# Editing an antibody Fv against GroES

The surface this antibody covered on its target, a eukaryotic GroES protein, combined the N-terminal loop with a patch of strands and adjoining loops. It offered aliphatic side chains, exposed backbone and positively charged residues. All structures and binding outcomes described here were computed, and none was measured in an experiment.

Target sequence: MAKRLIPLLDRVLVEKIVAPTKSVGGIILPESAVSKINEAKVLAVGPGRRAAQNGDLIPMGVKVGDSVLLPDYGGQKVDLGDKDKELFLYSDQEILGVVESN

Starting Fv: VH: QVQLQQSGPRLVRPSQTLSLTCAISGDSIKKEFVGWSWIRQSPSRGLEWLGRTEFLQGWSDDYAVSVKSRITVNPDTSRNQFTLQLNSVTPEDTALYYCARQRRVGTYVSWYFDYWGQGTLVTVSS VL: QSALTQPASVSGSPGQSITISCTGTSSDVGGGNSVSWYQQHPDKAPKVLLYEVNKRPSGVSSRFSGSKSGNTASLTISGLQAEDQADYHCSSNTRSLETVFGGGTKLTVL

Folding the sequences together gives this model.
Amino acid sequence: MAKRLIPLLDRVLVEKIVAPTKSVGGIILPESAVSKINEAKVLAVGPGRRAAQNGDLIPMGVKVGDSVLLPDYGGQKVDLGDKDKELFLYSDQEILGVVESN
Amino acid sequence: QVQLQQSGPRLVRPSQTLSLTCAISGDSIKKEFVGWSWIRQSPSRGLEWLGRTEFLQGWSDDYAVSVKSRITVNPDTSRNQFTLQLNSVTPEDTALYYCARQRRVGTYVSWYFDYWGQGTLVTVSS
Amino acid sequence: QSALTQPASVSGSPGQSITISCTGTSSDVGGGNSVSWYQQHPDKAPKVLLYEVNKRPSGVSSRFSGSKSGNTASLTISGLQAEDQADYHCSSNTRSLETVFGGGTKLTVL
Repeated sequence: MAKRLIPLLDRVLVEKIVAPTKSVGGIILPESAVSKINEAKVLAVGPGRRAAQNGDLIPMGVKVGDSVLLPDYGGQKVDLGDKDKELFLYSDQEILGVVESN
Repeated sequence: QVQLQQSGPRLVRPSQTLSLTCAISGDSIKKEFVGWSWIRQSPSRGLEWLGRTEFLQGWSDDYAVSVKSRITVNPDTSRNQFTLQLNSVTPEDTALYYCARQRRVGTYVSWYFDYWGQGTLVTVSS
Repeated sequence: QSALTQPASVSGSPGQSITISCTGTSSDVGGGNSVSWYQQHPDKAPKVLLYEVNKRPSGVSSRFSGSKSGNTASLTISGLQAEDQADYHCSSNTRSLETVFGGGTKLTVL
């Protein structure tokens, strides 16, 4: 049974894509080789932050289902009851970009 | 293409449990970012959403406050279907019942219904 | 009784534009971006026209457009045609994850 998180402000709930720890042939990869796989799937998106000058919502840069690229550090780890998932909260401004699949 | 096929009884006596089934073809009940909902429609109250089950980070259910004490929506992954159970029905539960796929899209708390079943008219009377 | 308020009926002549309103509160229409609109012909299930206020799914005519201001969302149908005669429903979602509908609007094409 998993809890649901509804992000506030400009926060985004993501599930980090688990990087493979083995190469072709079963060799354990060093951390430096794995660190280049820092993508996550957007699970939930907050309503956005309001602009100081007029109170309008600032549009979020990501949407549910997006694949995004994360910075090397930051974010808040979240435990919602599913130990098999790596869940994090990031600010919209911290997310580096949306990765498109074609 | 996605199709939702409803089945279940059309007459239910007061105080009994209304049970309906919605079979899904062309999609998986565990599809990401979709929920599986029951909606009913009556001339006096229009469309009324009753409840939803969703598989995202595990199974989660949401129910309308008006029926929360009496309703269960159950997924059945082995048959790729979901059911509505509404306990202790009264004549006010008489309505045309729909199942529907509800997509989670965009940003904050954004859903819409993209596929609907054919509808099942359920009459609650003695 | 319905959570969102719609006019009970509207009418228009072929070729005209009409607008159907959907008024809620800051906790549904005003607080989110999930307003959707459905067209329902007699004896048929509803069909989505718009989602996220103003987005059209594939296959929906550009004659259907949507907007939102404050706690009121609007569906506009331009170039009204006879087949647009139907019931129209708005829907939104609350922060507590309930889905709510308006009372419905019967559109008559004269």

Binder residues carry H: for the heavy chain or L: for the light chain, and target residues have no prefix. Numbering runs sequentially along each chain and follows no antibody scheme. Each variant was compared with the baseline, the best design up to that point.

## H:Gly106Glu

H:Gly106, in CDR-H3, formed a backbone-to-backbone hydrogen bond with Val64. As far as binding the target went, replacing it with glutamate was predicted to be detrimental, and glycine stayed. The variant could not be placed reliably on the target. A side chain may have crowded this close approach or disfavored a backbone shape that glycine adopts easily.

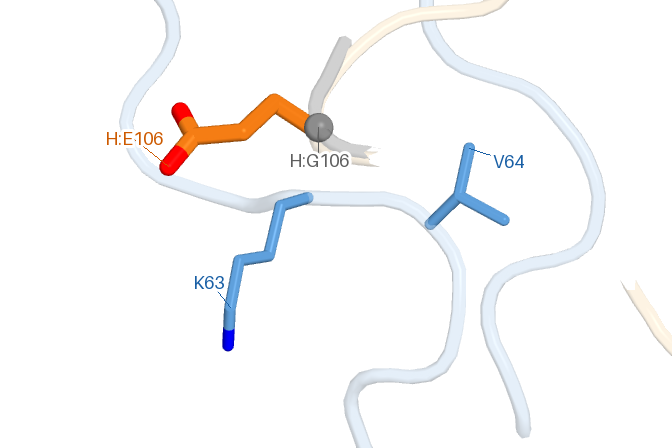
H:Gly106Glu beside Lys63 and Val64, with the old side chain in gray, the new one in orange and target residues in blue. Throughout, dashed lines are the polar contacts of just the one model drawn; only those that persist from model to model count as bonds in the text.

## L:Leu97Gly

L:Leu97, in CDR-L3, rested against Ile6. Once glycine was introduced, the Fv became a weaker binder in the prediction, so the edit was dropped. No dependable bound structure emerged. Removing the side chain probably cost a hydrophobic contact and may also have loosened the loop.

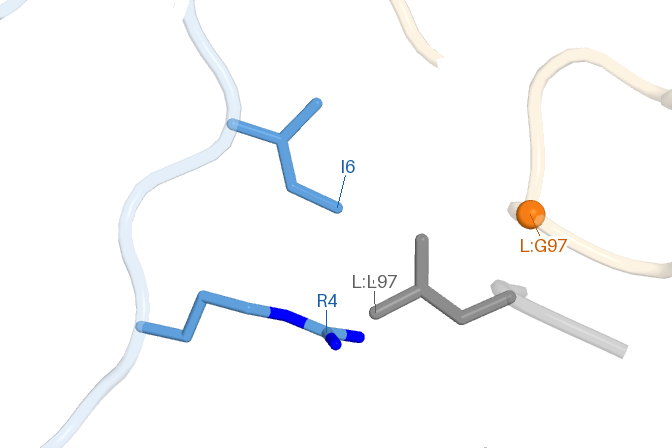
L:Leu97Gly with target residues Arg4 and Ile6.

## H:Gly106Asp

This variant put aspartate in place of H:Gly106, the backbone partner of Val64. With the edit, predicted affinity fell, and the baseline was unchanged. The binding geometry was again uncertain. Acids of both lengths had now fared poorly, suggesting that the position disliked either a side chain or a negative charge.

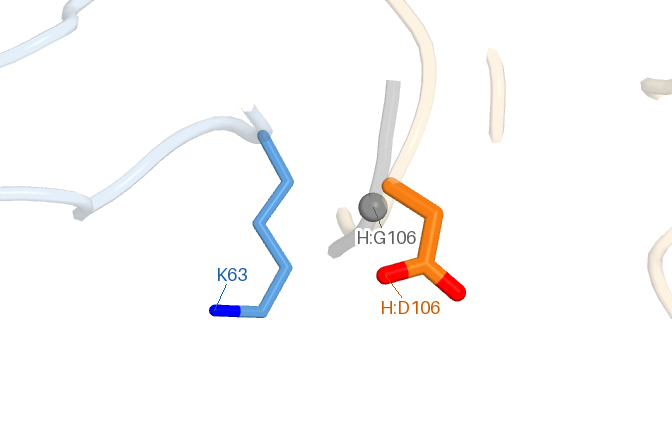
H:Gly106Asp near target Lys63.

## H:Ser60Trp

H:Ser60, in CDR-H2, lay against Arg4. For binding the target, tryptophan here was computed to be about neutral, and it was not carried forward. The indole covered Ala2 and Lys3 as well as Arg4, while H:Thr107 gained contact with Gly46. The wider coverage brought no clear benefit, for reasons the contacts did not reveal.

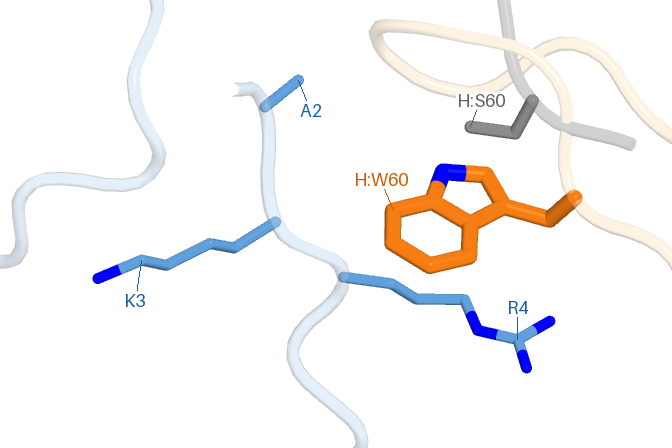
H:Ser60Trp alongside Ala2, Lys3 and Arg4.

## H:Gln57Tyr

H:Gln57, also in CDR-H2, touched the strand residues Leu43 and Leu87. Once tyrosine replaced it, the Fv was predicted to bind more tightly, and this variant became the baseline.

The tyrosine kept those contacts, reached Leu13, Leu80 and Lys85, and hydrogen-bonded to the backbone of Leu5. An aromatic ring with a polar tip plausibly suited a leucine-rich site bordered by exposed backbone. Elsewhere, H:Leu56 met Leu43, H:Trp59 formed a backbone hydrogen bond with Ala2, and Arg4 exchanged its contact with H:Ser60 for one with L:Leu97.

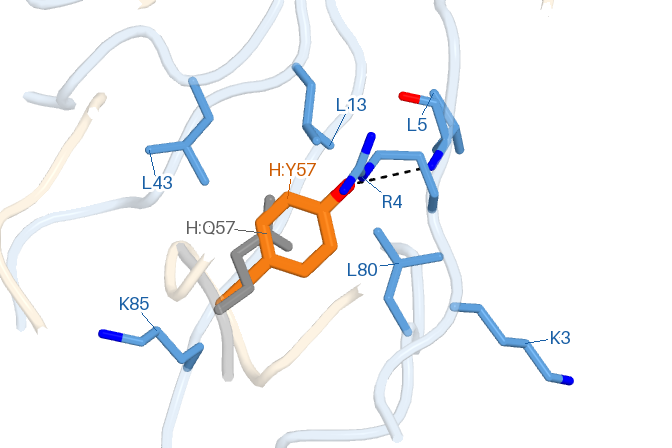
H:Gln57Tyr among Leu5, Leu13, Leu43, Leu80 and Lys85.

## H:Leu56Gln

Glutamine was substituted for H:Leu56, the CDR-H2 residue now leaning on Leu43. With this edit, modelled affinity fell sharply, and leucine was retained. The glutamine hydrogen-bonded to the backbone of Leu43 in place of packing against it. The bond between H:Trp59 and Ala2 disappeared, as did a close approach of like charges between H:Arg104 and Arg4. The new hydrogen bond apparently could not repay the loss of nonpolar contact and the cost of stripping water from an amide.

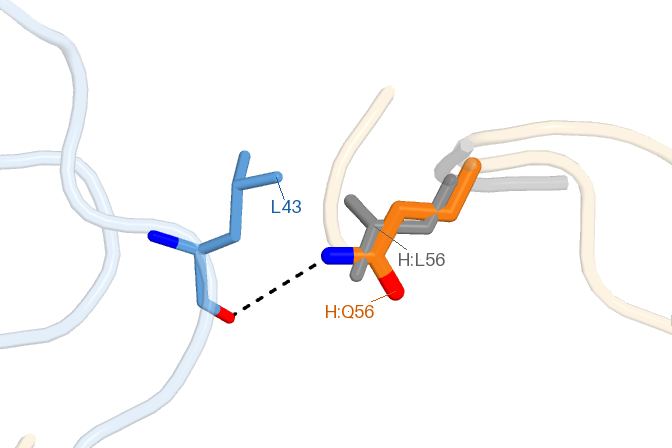
H:Leu56Gln next to target Leu43.

## H:Tyr57Asp

H:Tyr57 bonded to the Leu5 backbone and lay among Leu13, Leu43, Leu80, Lys85 and Leu87. In terms of target binding, changing it to aspartate was predicted to be strongly detrimental, so tyrosine remained. There was no trustworthy bound arrangement to inspect. A short, charged side chain was presumably unable to span the site and costly to bury among leucines.

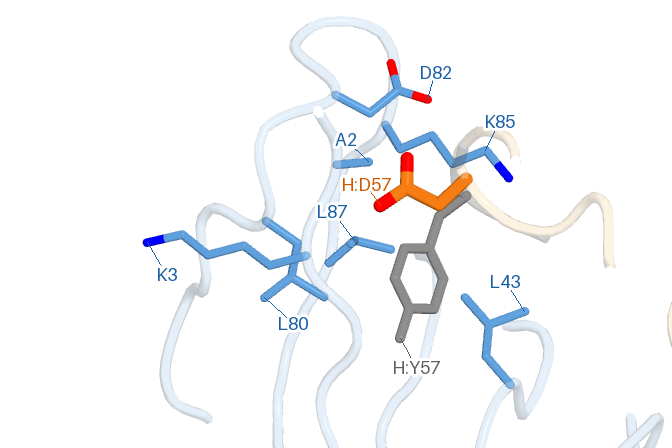
H:Tyr57Asp with Leu43, Leu80, Asp82, Lys85 and Leu87.

## H:Val109Phe

H:Val109, in CDR-H3, had no consistent contact with the target. Once phenylalanine was introduced, the Fv became a tighter binder by computation, and the edit joined H:Gln57Tyr in the baseline.

The ring lay against Ile6 and Pro47, probably reaching a nonpolar patch for which valine was too short. H:Thr107 also met Pro47, and H:Ser60 and H:Tyr108 touched Arg4. The gain came despite the loss of the H:Glu54 salt bridge to Arg4, the H:Trp59 bond to Ala2 and a contact between H:Asp61 and Met1.

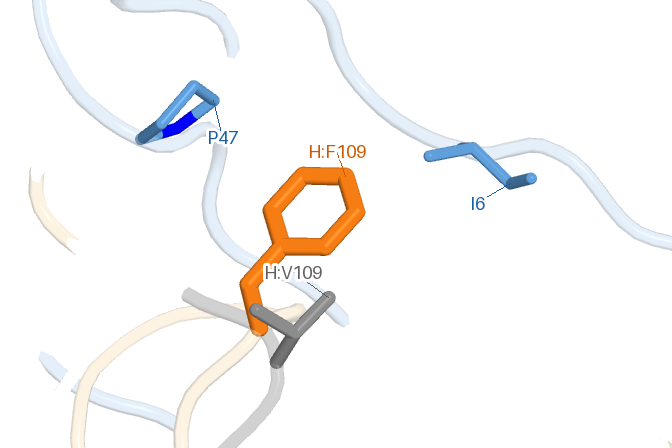
H:Val109Phe beside Ile6 and Pro47.

## H:Phe33Met

H:Phe33, in CDR-H1, covered Lys41, Leu43, Val64 and Gly65. With methionine in its place, expected affinity fell steeply, and the edit was discarded. The complex could not be modelled with confidence. Since methionine is also hydrophobic, the result suggested that the flat, rigid shape of the ring mattered here.

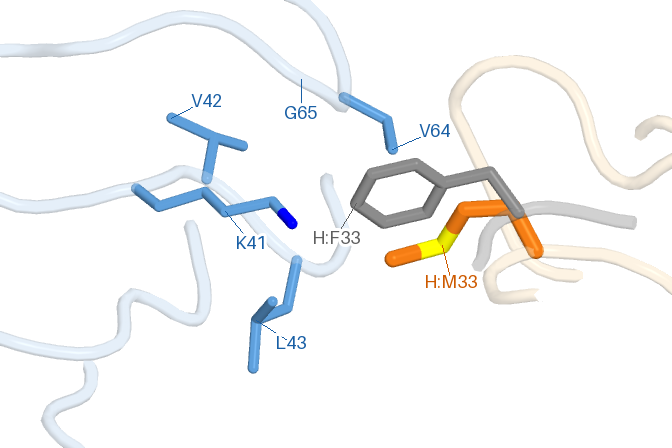
H:Phe33Met with Lys41, Val42, Leu43, Val64 and Gly65.

## H:Thr107Ile

H:Thr107, in CDR-H3, ran along Val45, Gly46 and Pro47. As far as predicted binding went, isoleucine here was detrimental, and threonine stayed. Isoleucine touched Val45 and Pro47 but not Gly46, while L:Leu97 picked up Arg4. Both side chains branch at the beta carbon, so the extra bulk or the missing hydroxyl was the likelier cause.

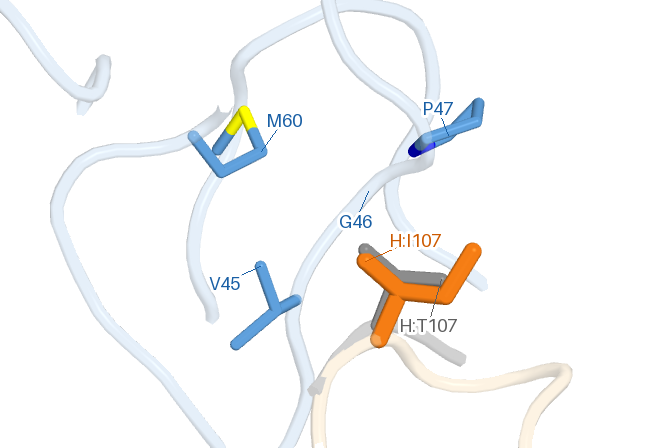
H:Thr107Ile near Val45, Gly46, Pro47 and Met60.

## H:Ser60Phe

In the current baseline, H:Ser60 touched only Arg4. Once it became phenylalanine, the Fv was a tighter binder in the model, and the edit was carried forward.

The ring lay along Ala2, Lys3 and Arg4. Nearby, H:Tyr57 gained contact with Ala2 and Lys3 and a hydrogen bond to the Lys3 backbone, although it left Leu43. H:Phe33 also lost Lys41, and H:Thr107 lost Pro47. The aromatic residues of CDR-H2 may have held the target's N-terminus together. Tryptophan had reached the same residues without benefit, but in a design lacking H:Tyr57 and H:Phe109, so either ring size or context could explain the difference.

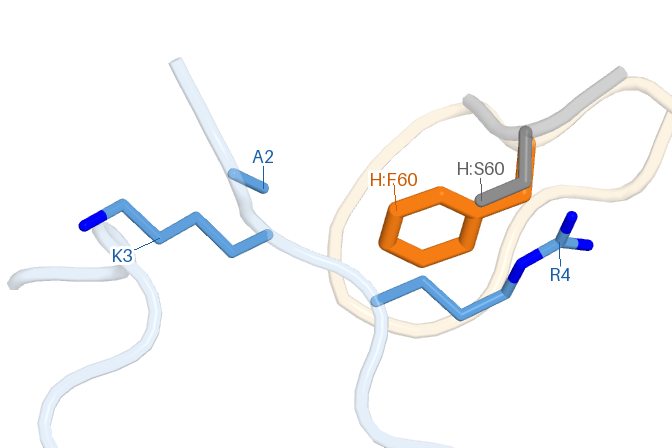
H:Ser60Phe alongside Ala2, Lys3 and Arg4.

## H:Leu56Val

H:Leu56 still sat against Leu43 when it was shortened to valine. With this edit, computed affinity fell, and the baseline stood.

Valine kept the Leu43 contact, H:Tyr57 shifted from Leu13 to Leu43, and H:Arg104 left Val64 to bond with the Leu43 backbone. The hydrogen bond between H:Gly106 and Val64 was lost. The shorter side chain may have preserved its contact only by displacing its neighbors. Together with the glutamine result, this suggested a need for both leucine's reach and its nonpolar character.

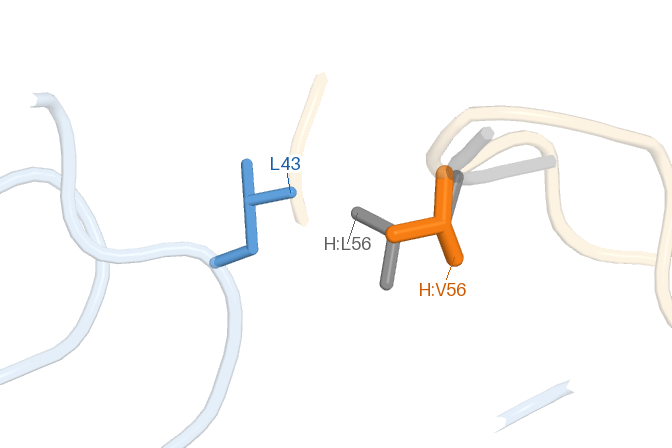
H:Leu56Val next to target Leu43.

## H:Phe109Trp

H:Phe109 bridged Ile6 and Pro47. For target binding, enlarging it to tryptophan was predicted to be roughly neutral, so phenylalanine was kept. Tryptophan touched the same residues, while H:Thr107 regained Pro47 and H:Arg104 bonded to the Leu43 backbone. The smaller ring seemed already to cover the useful part of this patch.

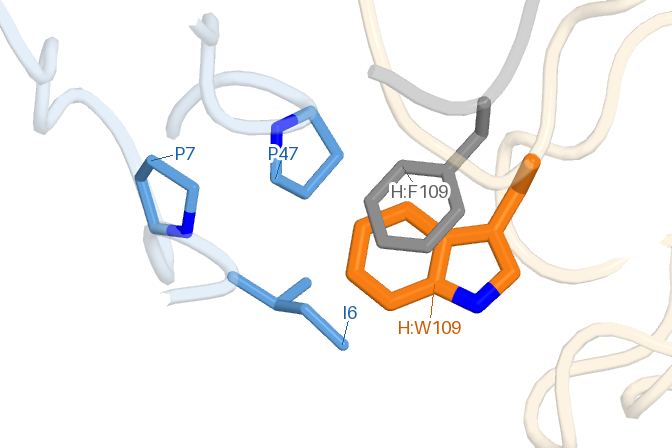
H:Phe109Trp with Ile6, Pro7 and Pro47.

## H:Phe60Asn

H:Phe60 extended over Ala2, Lys3 and Arg4. Once asparagine took its place, the Fv was predicted to be a much weaker binder, and the edit was rejected.

Asparagine touched only Arg4, as serine had. H:Tyr57 lost its Ala2 contact and its bond to the Lys3 backbone and returned to Leu43, while H:Leu56 left Leu43 and H:Phe33 regained Lys41. This near reversal of the changes seen with H:Ser60Phe supported the idea that the ring helped H:Tyr57 engage the N-terminus.

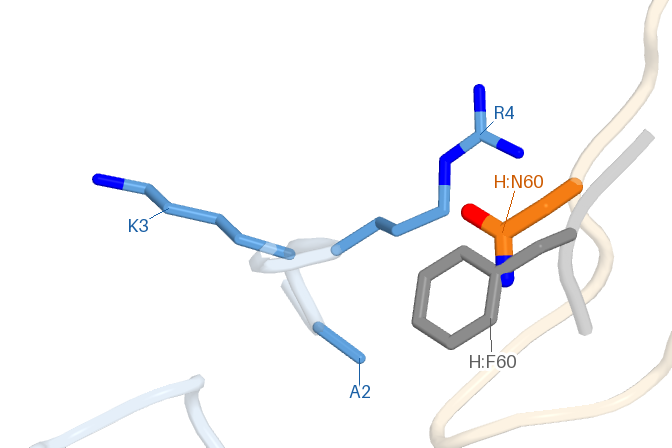
H:Phe60Asn beside Ala2, Lys3 and Arg4.

## H:Glu32Trp

H:Glu32, in CDR-H1, formed a salt bridge with Lys41. With tryptophan there, predicted affinity fell by a wide margin, and glutamate stayed.

The indole lay on Lys41 and Leu43 but could not pair with the lysine's charge. H:Tyr57 traded Asp82 for Leu43, H:Arg104 moved from Val64 to the Leu43 backbone, and H:Gly106 lost its bond to Val64. The missing salt bridge and the disturbance of CDR-H3 probably both contributed.

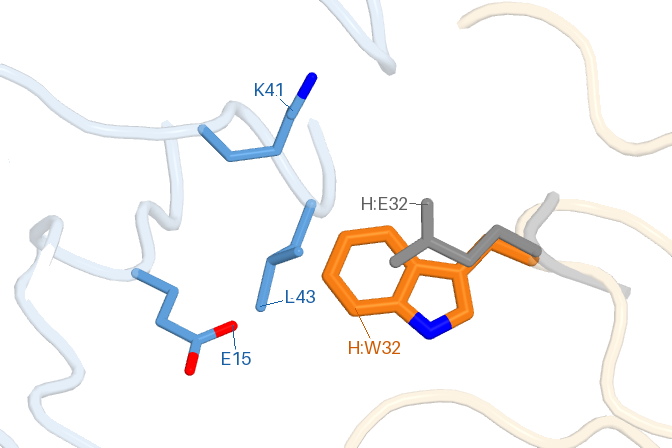
H:Glu32Trp with target residues Glu15, Lys41 and Leu43.

## H:Tyr108Val

H:Tyr108, in CDR-H3, contacted Arg4, Ile6 and Ala44, and its backbone hydrogen-bonded to that of Val45. As far as binding went, valine here was computed to be about neutral, and the baseline kept tyrosine. Valine preserved the Ala44 contact and the backbone bond without reaching Arg4 or Ile6. H:Phe109 also lost Ile6, while H:Thr107 gained Pro47. This position may have contributed more through its backbone than through its ring.

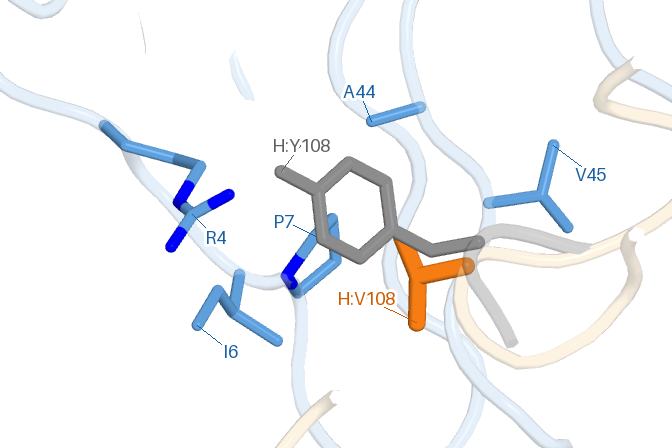
H:Tyr108Val among Arg4, Ile6, Pro7, Ala44 and Val45.

## L:Gly32Pro

L:Gly32, in CDR-L1, only grazed Leu57. Once proline was introduced, the Fv was predicted to bind neither more tightly nor more weakly, and the edit was left out. Proline settled against Pro47 and Leu57, while H:Arg104 exchanged Val64 for a bond to the Leu43 backbone. The added contact may have been too peripheral to matter.

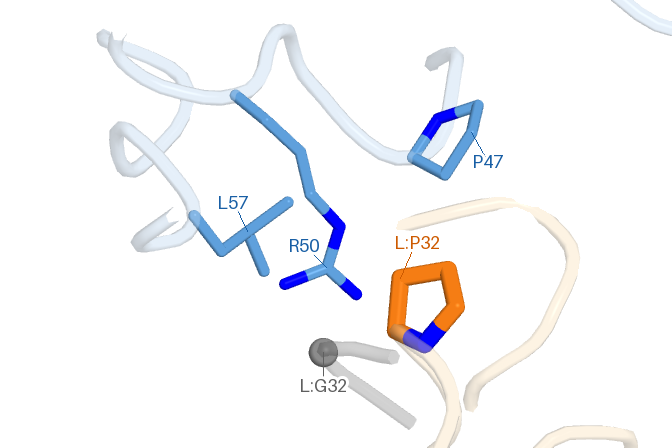
L:Gly32Pro near Pro47, Arg50 and Leu57.

## H:Gln57Tyr + H:Ser60Phe + H:Val109Phe

The best design overall combined these heavy-chain edits. It was predicted to bind far better than the starting Fv, with moderate confidence in the modelled interface.

Final Fv: VH: QVQLQQSGPRLVRPSQTLSLTCAISGDSIKKEFVGWSWIRQSPSRGLEWLGRTEFLYGWFDDYAVSVKSRITVNPDTSRNQFTLQLNSVTPEDTALYYCARQRRVGTYFSWYFDYWGQGTLVTVSS VL: QSALTQPASVSGSPGQSITISCTGTSSDVGGGNSVSWYQQHPDKAPKVLLYEVNKRPSGVSSRFSGSKSGNTASLTISGLQAEDQADYHCSSNTRSLETVFGGGTKLTVL

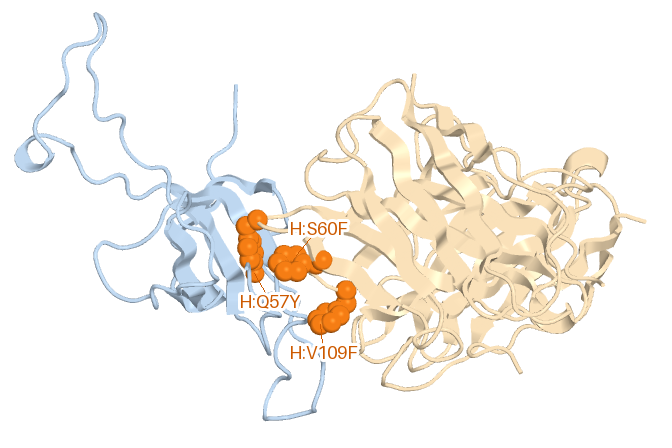
The whole final complex, with the target in pale blue, the binder in pale orange and the side chains of H:Tyr57, H:Phe60 and H:Phe109 as orange spheres.

## What this GroES surface wanted from a binder

The predictions favored aromatic side chains at particular sites: tyrosine at H:57 between the target's leucines and its N-terminal backbone, phenylalanine at H:60 along Ala2 to Arg4, and phenylalanine or tryptophan at H:109 over Ile6 and Pro47. Around Leu43, they favored keeping the ring of H:Phe33 and the full length of H:Leu56, with H:Glu32 paired to Lys41. H:Asp62 formed a salt bridge with Arg4, although no variant tested it.

In CDR-H3, the preferred design made backbone hydrogen bonds from H:Gly106 to Val64 and from H:108 to Val45, with threonine favored over isoleucine between them. In the light chain, the predictions favored keeping L:Leu97 against Ile6. Valine at H:108 and proline at L:32 were tolerated without gain.

The predictions argued against acids at H:57 or H:106, polar amides at H:56 or H:60, a flexible chain in place of the H:33 ring, and trading the H:32 charge for bulk. Added contact alone was not enough: the favored side chains appeared to match the local shape and chemistry while leaving the backbone bonds of CDR-H3 intact.